Tuning a nanobody against the helical surface of FliS

An asparagine sits near the start of one helix in this site, a small polar side chain beside a patch of leucines and a methionine, with acidic residues around the rim. The target is the flagellar export chaperone FliS from Oscillospiraceae, and the binder is a nanobody. All structures and outcomes here are predictions from a structural model, plausible but untested by experiment.

Target sequence: MNPYQKYMQQSVTTMTPGQLLIALYDKAITEINKAIIFIEEKDIPRAHNSIMRVSDIVDALDAHLKVKYEISDNLAALYQYFRERLVQANVKKDPEILKEILPMITDLRDAFFEANKLVK

Starting nanobody: EVQLVESGGGLVQAGGSLRLSCAASGSIAGAIIVGWYRQAPGKQRVVVASILRGGSTYYSNSVKGRFTISRDNAKNTVYLQMNSLKPEDTAVYYCWLLGESLINYWGQGTQVTVSS

A model of the two together, with the target as the first chain:
Amino acid sequence: MNPYQKYMQQSVTTMTPGQLLIALYDKAITEINKAIIFIEEKDIPRAHNSIMRVSDIVDALDAHLKVKYEISDNLAALYQYFRERLVQANVKKDPEILKEILPMITDLRDAFFEANKLVK
Amino acid sequence: EVQLVESGGGLVQAGGSLRLSCAASGSIAGAIIVGWYRQAPGKQRVVVASILRGGSTYYSNSVKGRFTISRDNAKNTVYLQMNSLKPEDTAVYYCWLLGESLINYWGQGTQVTVSS
Repeated sequence: MNPYQKYMQQSVTTMTPGQLLIALYDKAITEINKAIIFIEEKDIPRAHNSIMRVSDIVDALDAHLKVKYEISDNLAALYQYFRERLVQANVKKDPEILKEILPMITDLRDAFFEANKLVK
Repeated sequence: EVQLVESGGGLVQAGGSLRLSCAASGSIAGAIIVGWYRQAPGKQRVVVASILRGGSTYYSNSVKGRFTISRDNAKNTVYLQMNSLKPEDTAVYYCWLLGESLINYWGQGTQVTVSS
């Protein structure tokens, strides 16, 4: 169990499912931005660690959404795409791959943020 | 409740183009994700393309560079422009969306047949 899946299990008694979802998306966005900076600075160990954190967060998001929201094939395919792109970004230390997926993750975060206001 | 109706399928020669449309009976502006999947005879359903509420798009590797998804929120319609079609693109194409209320909606499908 990765740290973010454990975080979600431990936080279920103190946060709503929507709060947990948004917190994970926000953390992923932060770590992607860090990874881009670390790659540009050629800080390979820190870039690696930040990309691995994003990958772990994506796994936790995918697992959470399948349980809570009866996830669709499209959403699952999108998370699989993120995993594959993160692997390539890490292998190549390519910040452009991270810049590609950052707006996609941000779009998902914003969409769920608005949906959570309506559903409560 | 949202109903989805696909159209624009048909028979086309390899190398040709088709434009699929998916008309929704209600607003799609708030939909978290809208997309297309396809199922070829005897095969599993696979995702083709999707477009997020914020406009970001995803394409499967098999169609990347050839297919373009778009949405027209004013018309409550999603499009799939399919160029450089190949016989392996032959399938029933289904429109799909995850609504703002976190409910999935599915179309009934439209047949696309690409002859060699």

Numbering is sequential along each chain, with no antibody scheme. Each trial is made on the best design so far, called the parent, and compared with it.

Trial 1 is G54D. Next to the parent, this variant is predicted to bind FliS far worse. The binder's Gly54, in CDR2, only grazes the target's Asp107, and with aspartate there the nanobody has no reliable placement. The swap probably forces one carboxylate against another, and it may also disturb a turn that relies on glycine's flexibility. Gly54 stays.

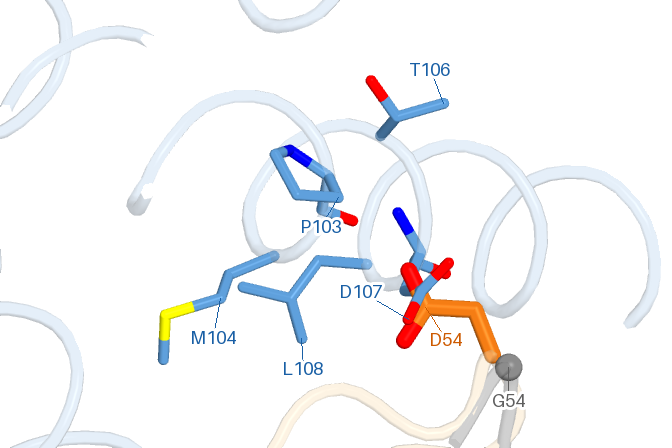
G54D laid onto the parent's pose near the target's Met104, Asp107 and Leu108, with the old residue in gray, the new one in orange and target residues in blue. Dashes in these pictures mark polar contacts in a single prediction; the discussion ignores those that don't recur across predictions.

Trial 2 is Y58L, for which predicted binding is far lower. The binder's Tyr58, also in CDR2, rests against the target's Leu78 and Tyr81, while the leucine variant settles into no convincing complex. Leucine keeps the hydrophobic character but trades a flat ring for a branched shape, which may fit poorly in this parent. The contacts alone don't explain so large a drop, and the swap is discarded.

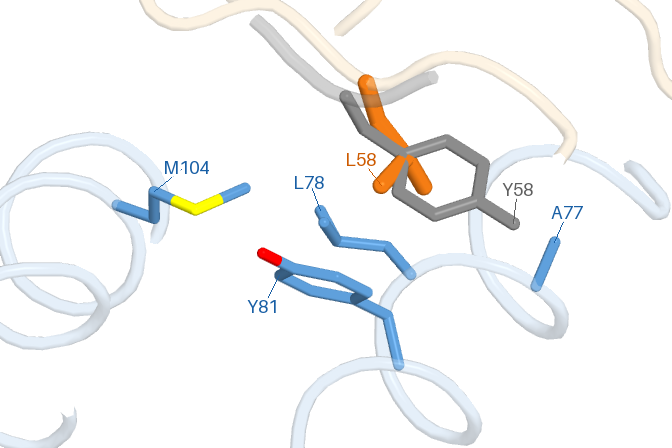
Y58L beside the target's Ala77, Leu78, Tyr81 and Met104.

In trial 3, the L52W + E100S variant is expected to lose a great deal of affinity. The binder's Leu52, in CDR2, nestles among the target's Leu78, Met104, Asp107 and Leu108, and its Glu100, in CDR3, lies against the target's Ala115 and Leu118. With both swaps, the binding mode becomes uncertain. Tryptophan may be too big for the leucine's space, and serine may be too short to reach the helix, but the effects can't be separated. Neither is kept.

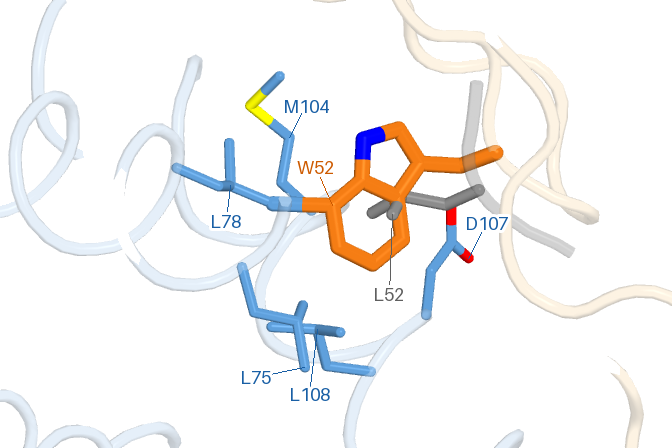
L52W among the target's Leu75, Leu78, Met104, Asp107 and Leu108.

Trial 4 is R53S, which is modelled to bind far worse than the parent. The binder's Arg53 extends from CDR2 across the target's Ala111 and Glu114, and no dependable pose remains with serine. Arginine suits such a spot because its long stem can cover an alanine while its positive tip approaches an acid. Serine can do neither, which is the likely problem, and Arg53 is retained.

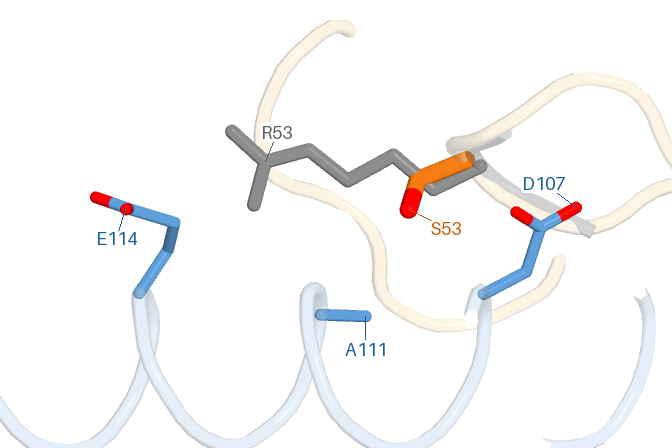
R53S facing the target's Asp107, Ala111 and Glu114.

For W96S, trial 5, computed binding is higher. The binder's Trp96, at the base of CDR3, presses on the target's Ser72 and Asn74. Serine instead hydrogen bonds to Asn74, while the binder's framework Val47 loses touch with that residue. A small hydroxyl seems a better partner for this polar stretch than a bulky indole. W96S becomes part of the parent.

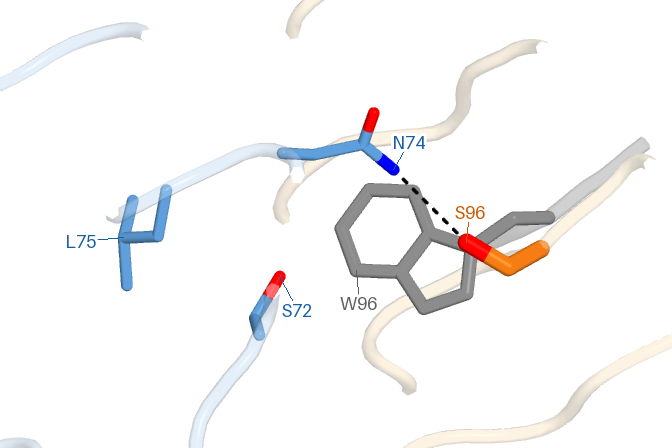
W96S next to the target's Ser72, Asn74 and Leu75.

In trial 6, the S56G + Y58W variant is predicted to roughly keep the parent's affinity. The binder's Ser56, in CDR2, touches the target's Met104 and hydrogen bonds to its Asp107 through both backbone and side chain, whereas glycine makes no lasting contact. Tryptophan at 58 still covers the target's Leu78 and Tyr81 and adds Ala77. Elsewhere, the binder's Val47 comes off Ala77 and its Ser96 loses the bond to the target's Asn74. Gains and losses may simply cancel, and the parent is unchanged.

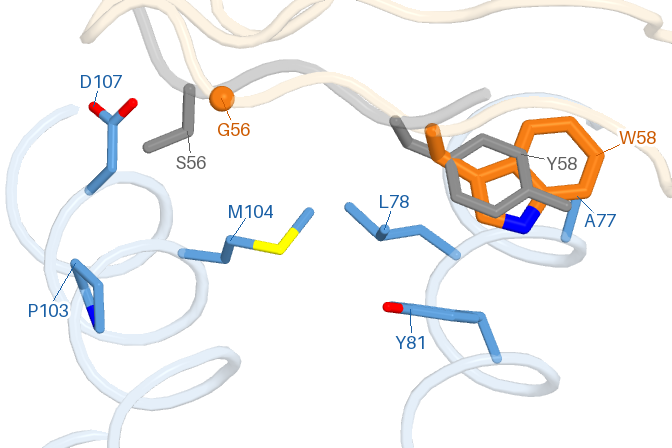
S56G + Y58W with the target's Ala77, Leu78, Tyr81, Met104 and Asp107.

Trial 7 is S56D. Compared with the parent, it is predicted to bind worse. Aspartate keeps the contact with the target's Met104, but gives up serine's hydrogen bonds to the target's Asp107 and sets a negative charge beside it. Those bonds also disappear in the glycine-containing variant at no net cost, so repulsion is the likelier explanation. Ser56 stays.

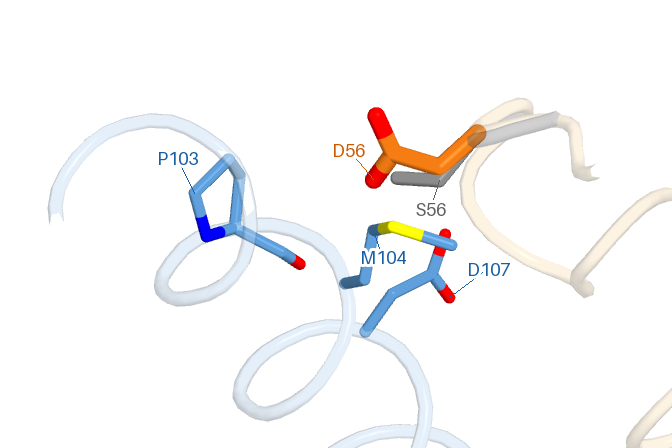
S56D near the target's Pro103, Met104 and Asp107.

Trial 8 is G35D + R53I, and modelled binding is far lower. In the parent, CDR1's Gly35 just brushes the target's Asn74, and the binder's Arg53 lies over the target's Ala111 and Glu114. The variant can't be placed with any certainty. Aspartate may crowd a tight spot with a charge, and isoleucine lacks both the reach and the charge of arginine. Either could be responsible, and both are dropped.

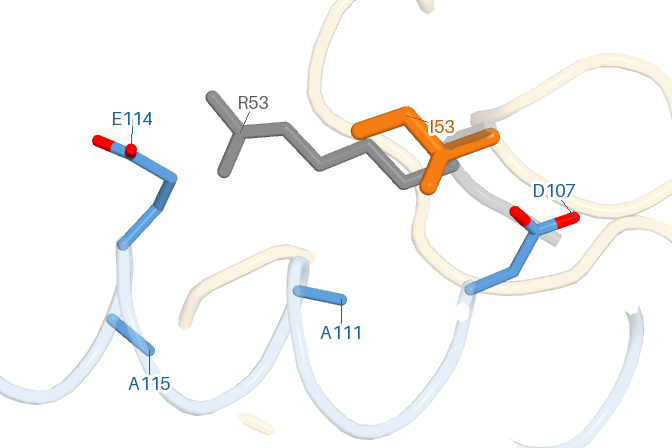
R53I opposite the target's Asp107, Ala111, Glu114 and Ala115.

In trial 9, the L52Y variant is expected to lose much of the parent's affinity. The binder's Leu52 sits between two target helices, with Leu78 on one side and Met104, Asp107 and Leu108 on the other. With tyrosine, no well-defined complex emerges. Here an aromatic at 52 is the only swap, which supports the idea that the space fits a leucine but not a large ring. Leu52 remains.

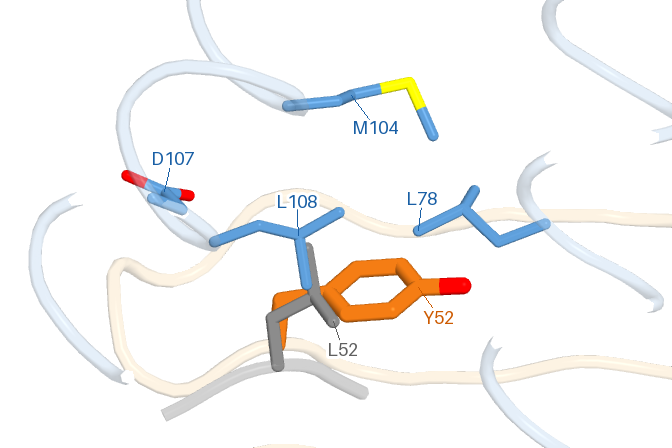
L52Y among the target's Leu78, Met104, Asp107 and Leu108.

Trial 10 is R53L, and next to the parent it is computed to bind worse. Leucine preserves arginine's contact with the target's Ala111 but no longer reaches Glu114. The drop is milder than with serine, suggesting that hydrophobic cover supplies part of arginine's value and that length and positive charge supply the rest. The parent keeps Arg53.

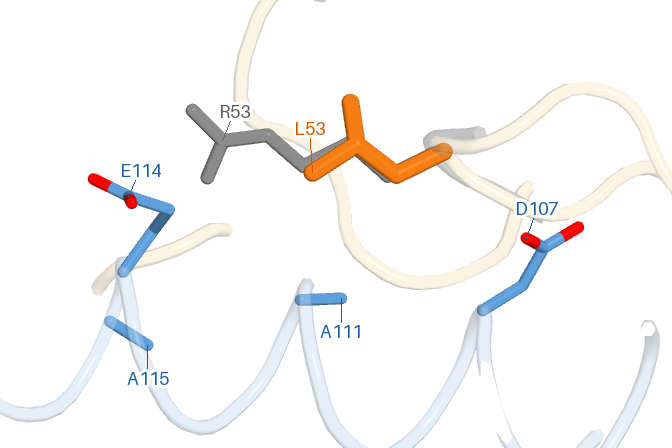
R53L facing the target's Asp107, Ala111, Glu114 and Ala115.

For N104D, trial 11, predicted binding is higher. In the parent, CDR3's Asn104 hydrogen bonds to the backbone of the target's Ile71 and touches its Ser72. Aspartate instead lies against the target's Ser72 and Asn74, hydrogen bonding to both side chains and to the backbone of Asp73 and Asn74. Backbone NH groups at the start of a helix lack their usual partners, so a carboxylate is a natural cap for them. That probably outweighs the nearby negative charge of the target's Asp73.

The rest of the interface shifts too. The binder's Ile33 gains contact with the target's Leu78, and the binder's Tyr58 bonds to that leucine's backbone and reaches the target's Met104. Meanwhile, the binder's Ile32 and Tyr37 leave the target's Phe112 and Asp73, respectively, and the binder's Ser50 loses its bond to Asn74. N104D joins W96S in the parent.

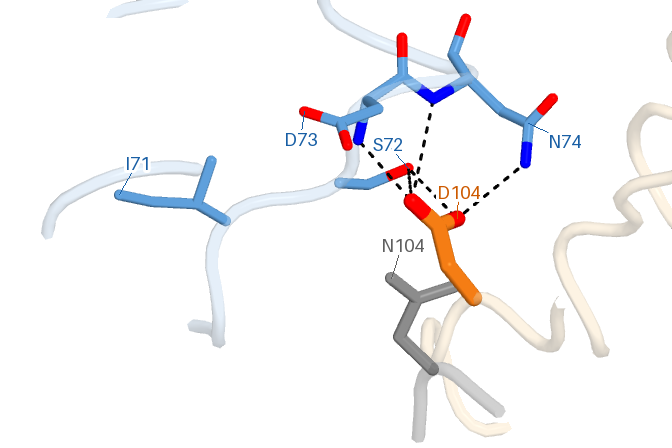
N104D beside the target's Ile71, Ser72, Asp73 and Asn74.

In trial 12, the Y58V variant is expected to hold about the parent's affinity. Valine still touches the target's Tyr81 and Met104 but gives up tyrosine's packing and hydrogen bond at Leu78. The target's Asp107 also changes binder partners, from Ser56 to the backbone of Gly54. The ring therefore looks dispensable here. The contrast with Y58L may reflect side-chain shape or the different parent, though the contacts don't settle it. The swap is not carried forward.

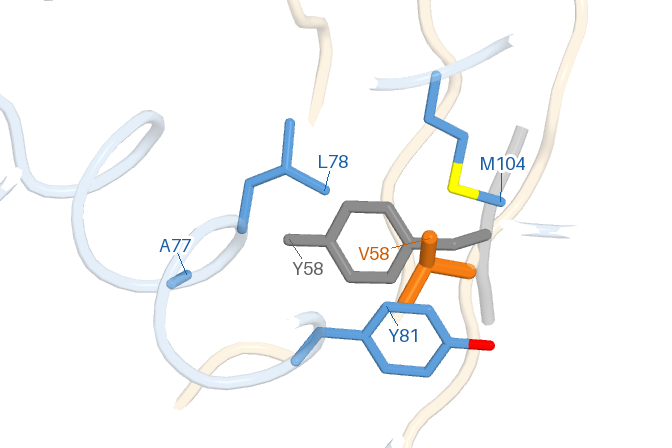
Y58V with the target's Ala77, Leu78, Tyr81 and Met104.

Trial 13 is Y58A + E100L, which is predicted to bind better than the parent. Of tyrosine's contacts, alanine keeps only the target's Tyr81. The binder's Glu100 by now only skims the target's Ala115 and Leu118, whereas leucine settles against both and against Glu114. The binder's Arg53 gains a salt bridge to Glu114, and the target's Asp107 again trades the binder's Ser56 for the Gly54 backbone.

Leucine plausibly covers this nonpolar part of the helix better, and removing an acid near Glu114 may help the salt bridge form. Neither swap is tested alone, however, so the credit belongs to the pair. Both enter the parent.

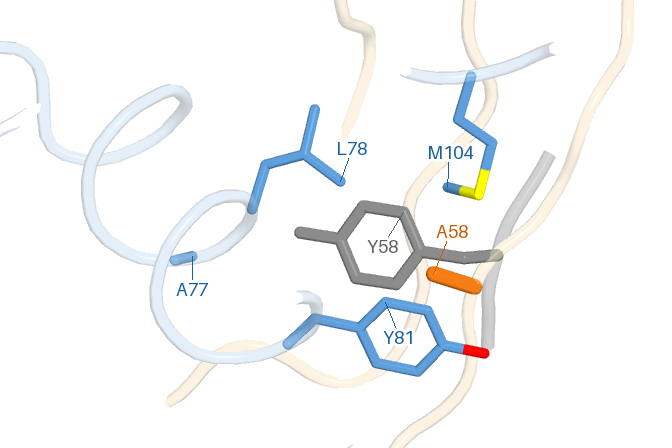
Y58A near the target's Ala77, Leu78, Tyr81 and Met104.

For S101L, trial 14, modelled binding is about steady. The binder's Ser101, in CDR3, has no persistent contact with FliS, and leucine makes only glancing contact with the target's Leu118. The side chain probably stays mostly in solvent, where extra hydrophobic surface earns little. Ser101 stays.

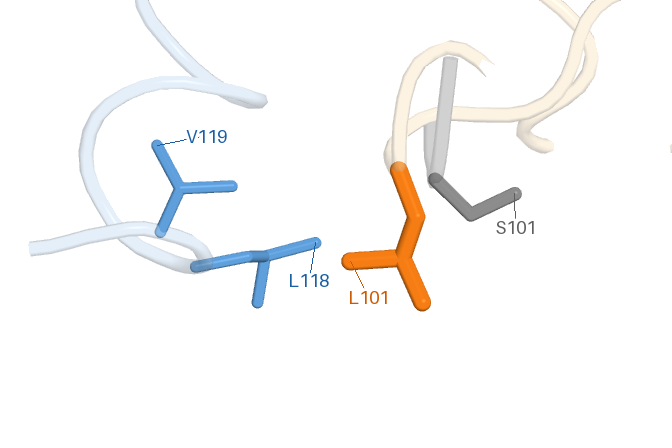
S101L with the target's Leu118 and Val119.

In trial 15, the V34M variant is predicted to keep roughly the same affinity. Neither valine nor methionine at this CDR1 position holds a contact with the target. The side chain here usually points into the nanobody's core, which may accept either hydrophobic residue. The parent keeps Val34.

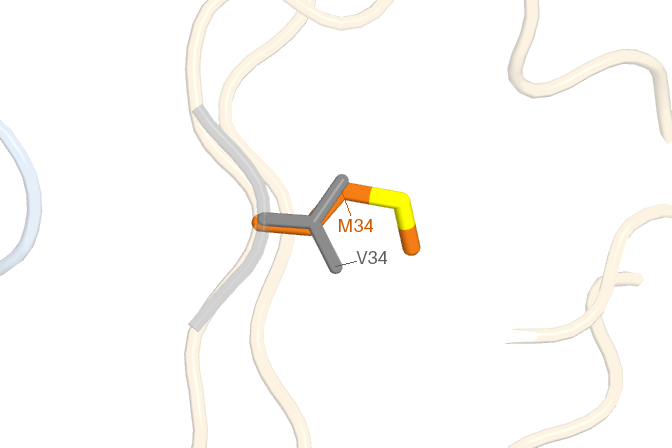
V34M, with no target residue close enough to be drawn.

Trial 16 is L98S. Against the parent, it is computed to bind worse. The binder's Leu98, in CDR3, covers the target's Asn74 and Leu75, while serine hydrogen bonds to the target's Ser72 and Asn74. The binder's Leu102 picks up contact with Leu75, but its Leu100 and Asp104 lose their packing against the target's Leu118 and Asn74, respectively. The target's Asp107 switches back from the binder's Gly54 to Ser56. The new hydrogen bonds apparently don't repay the lost packing, so Leu98 is retained.

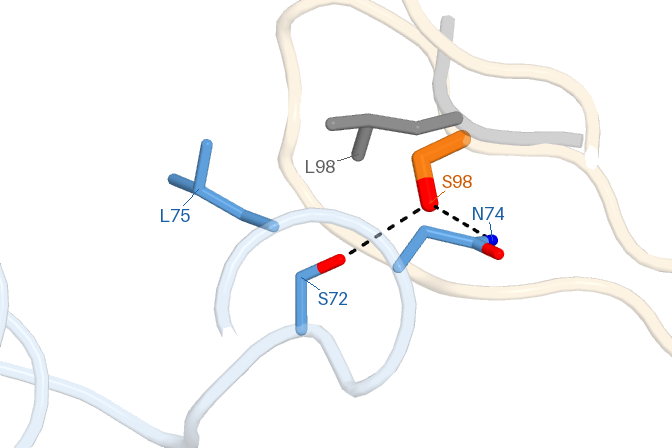
L98S next to the target's Ser72, Asn74 and Leu75.

The best design overall is the one from trial 13, carrying Y58A + W96S + E100L + N104D. It is predicted to bind far better than the starting nanobody, and its interface is modelled with confidence.

Final nanobody: EVQLVESGGGLVQAGGSLRLSCAASGSIAGAIIVGWYRQAPGKQRVVVASILRGGSTAYSNSVKGRFTISRDNAKNTVYLQMNSLKPEDTAVYYCSLLGLSLIDYWGQGTQVTVSS

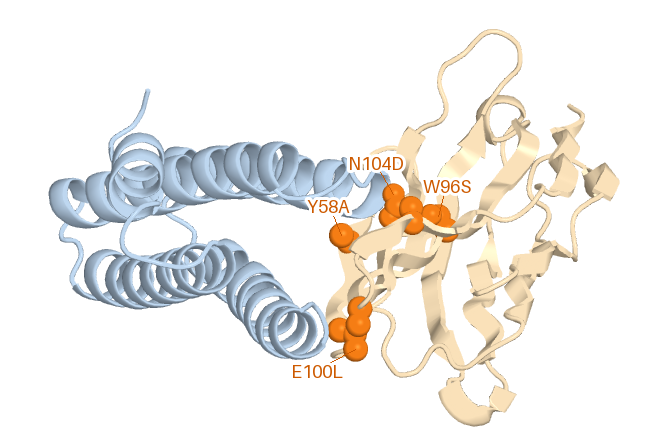
The whole final complex, with FliS in pale blue, the nanobody in pale orange and the side chains that differ from the start as orange spheres.

Around the target's Ser72, Asp73 and Asn74, the predictions favor compact hydrogen-bonding partners: serine at binder position 96 and aspartate at 104, supported by framework Tyr37. Right next door they favor hydrophobic cover, with the binder's Leu98 over the target's Leu75, and its Ile33 and Leu52 on the patch around the target's Leu78 and Leu108. Along the target's last helix, they favor a long, positive arginine at binder position 53 to span Ala111 and Glu114, and glycine at 54 offering its backbone to Asp107. Leucine at binder position 100, over the target's Ala115 and Leu118, is favored at least in combination with alanine at 58.

The predictions disfavor acids at binder positions 54 and 56 beside the target's Asp107, large aromatics at 52, shorter uncharged residues at 53, and serine in place of leucine at 98. Binder position 58 accepts several sizes in the later parents, although leucine there fares badly in the starting design, and the swaps tried at 34 and 101 make little difference.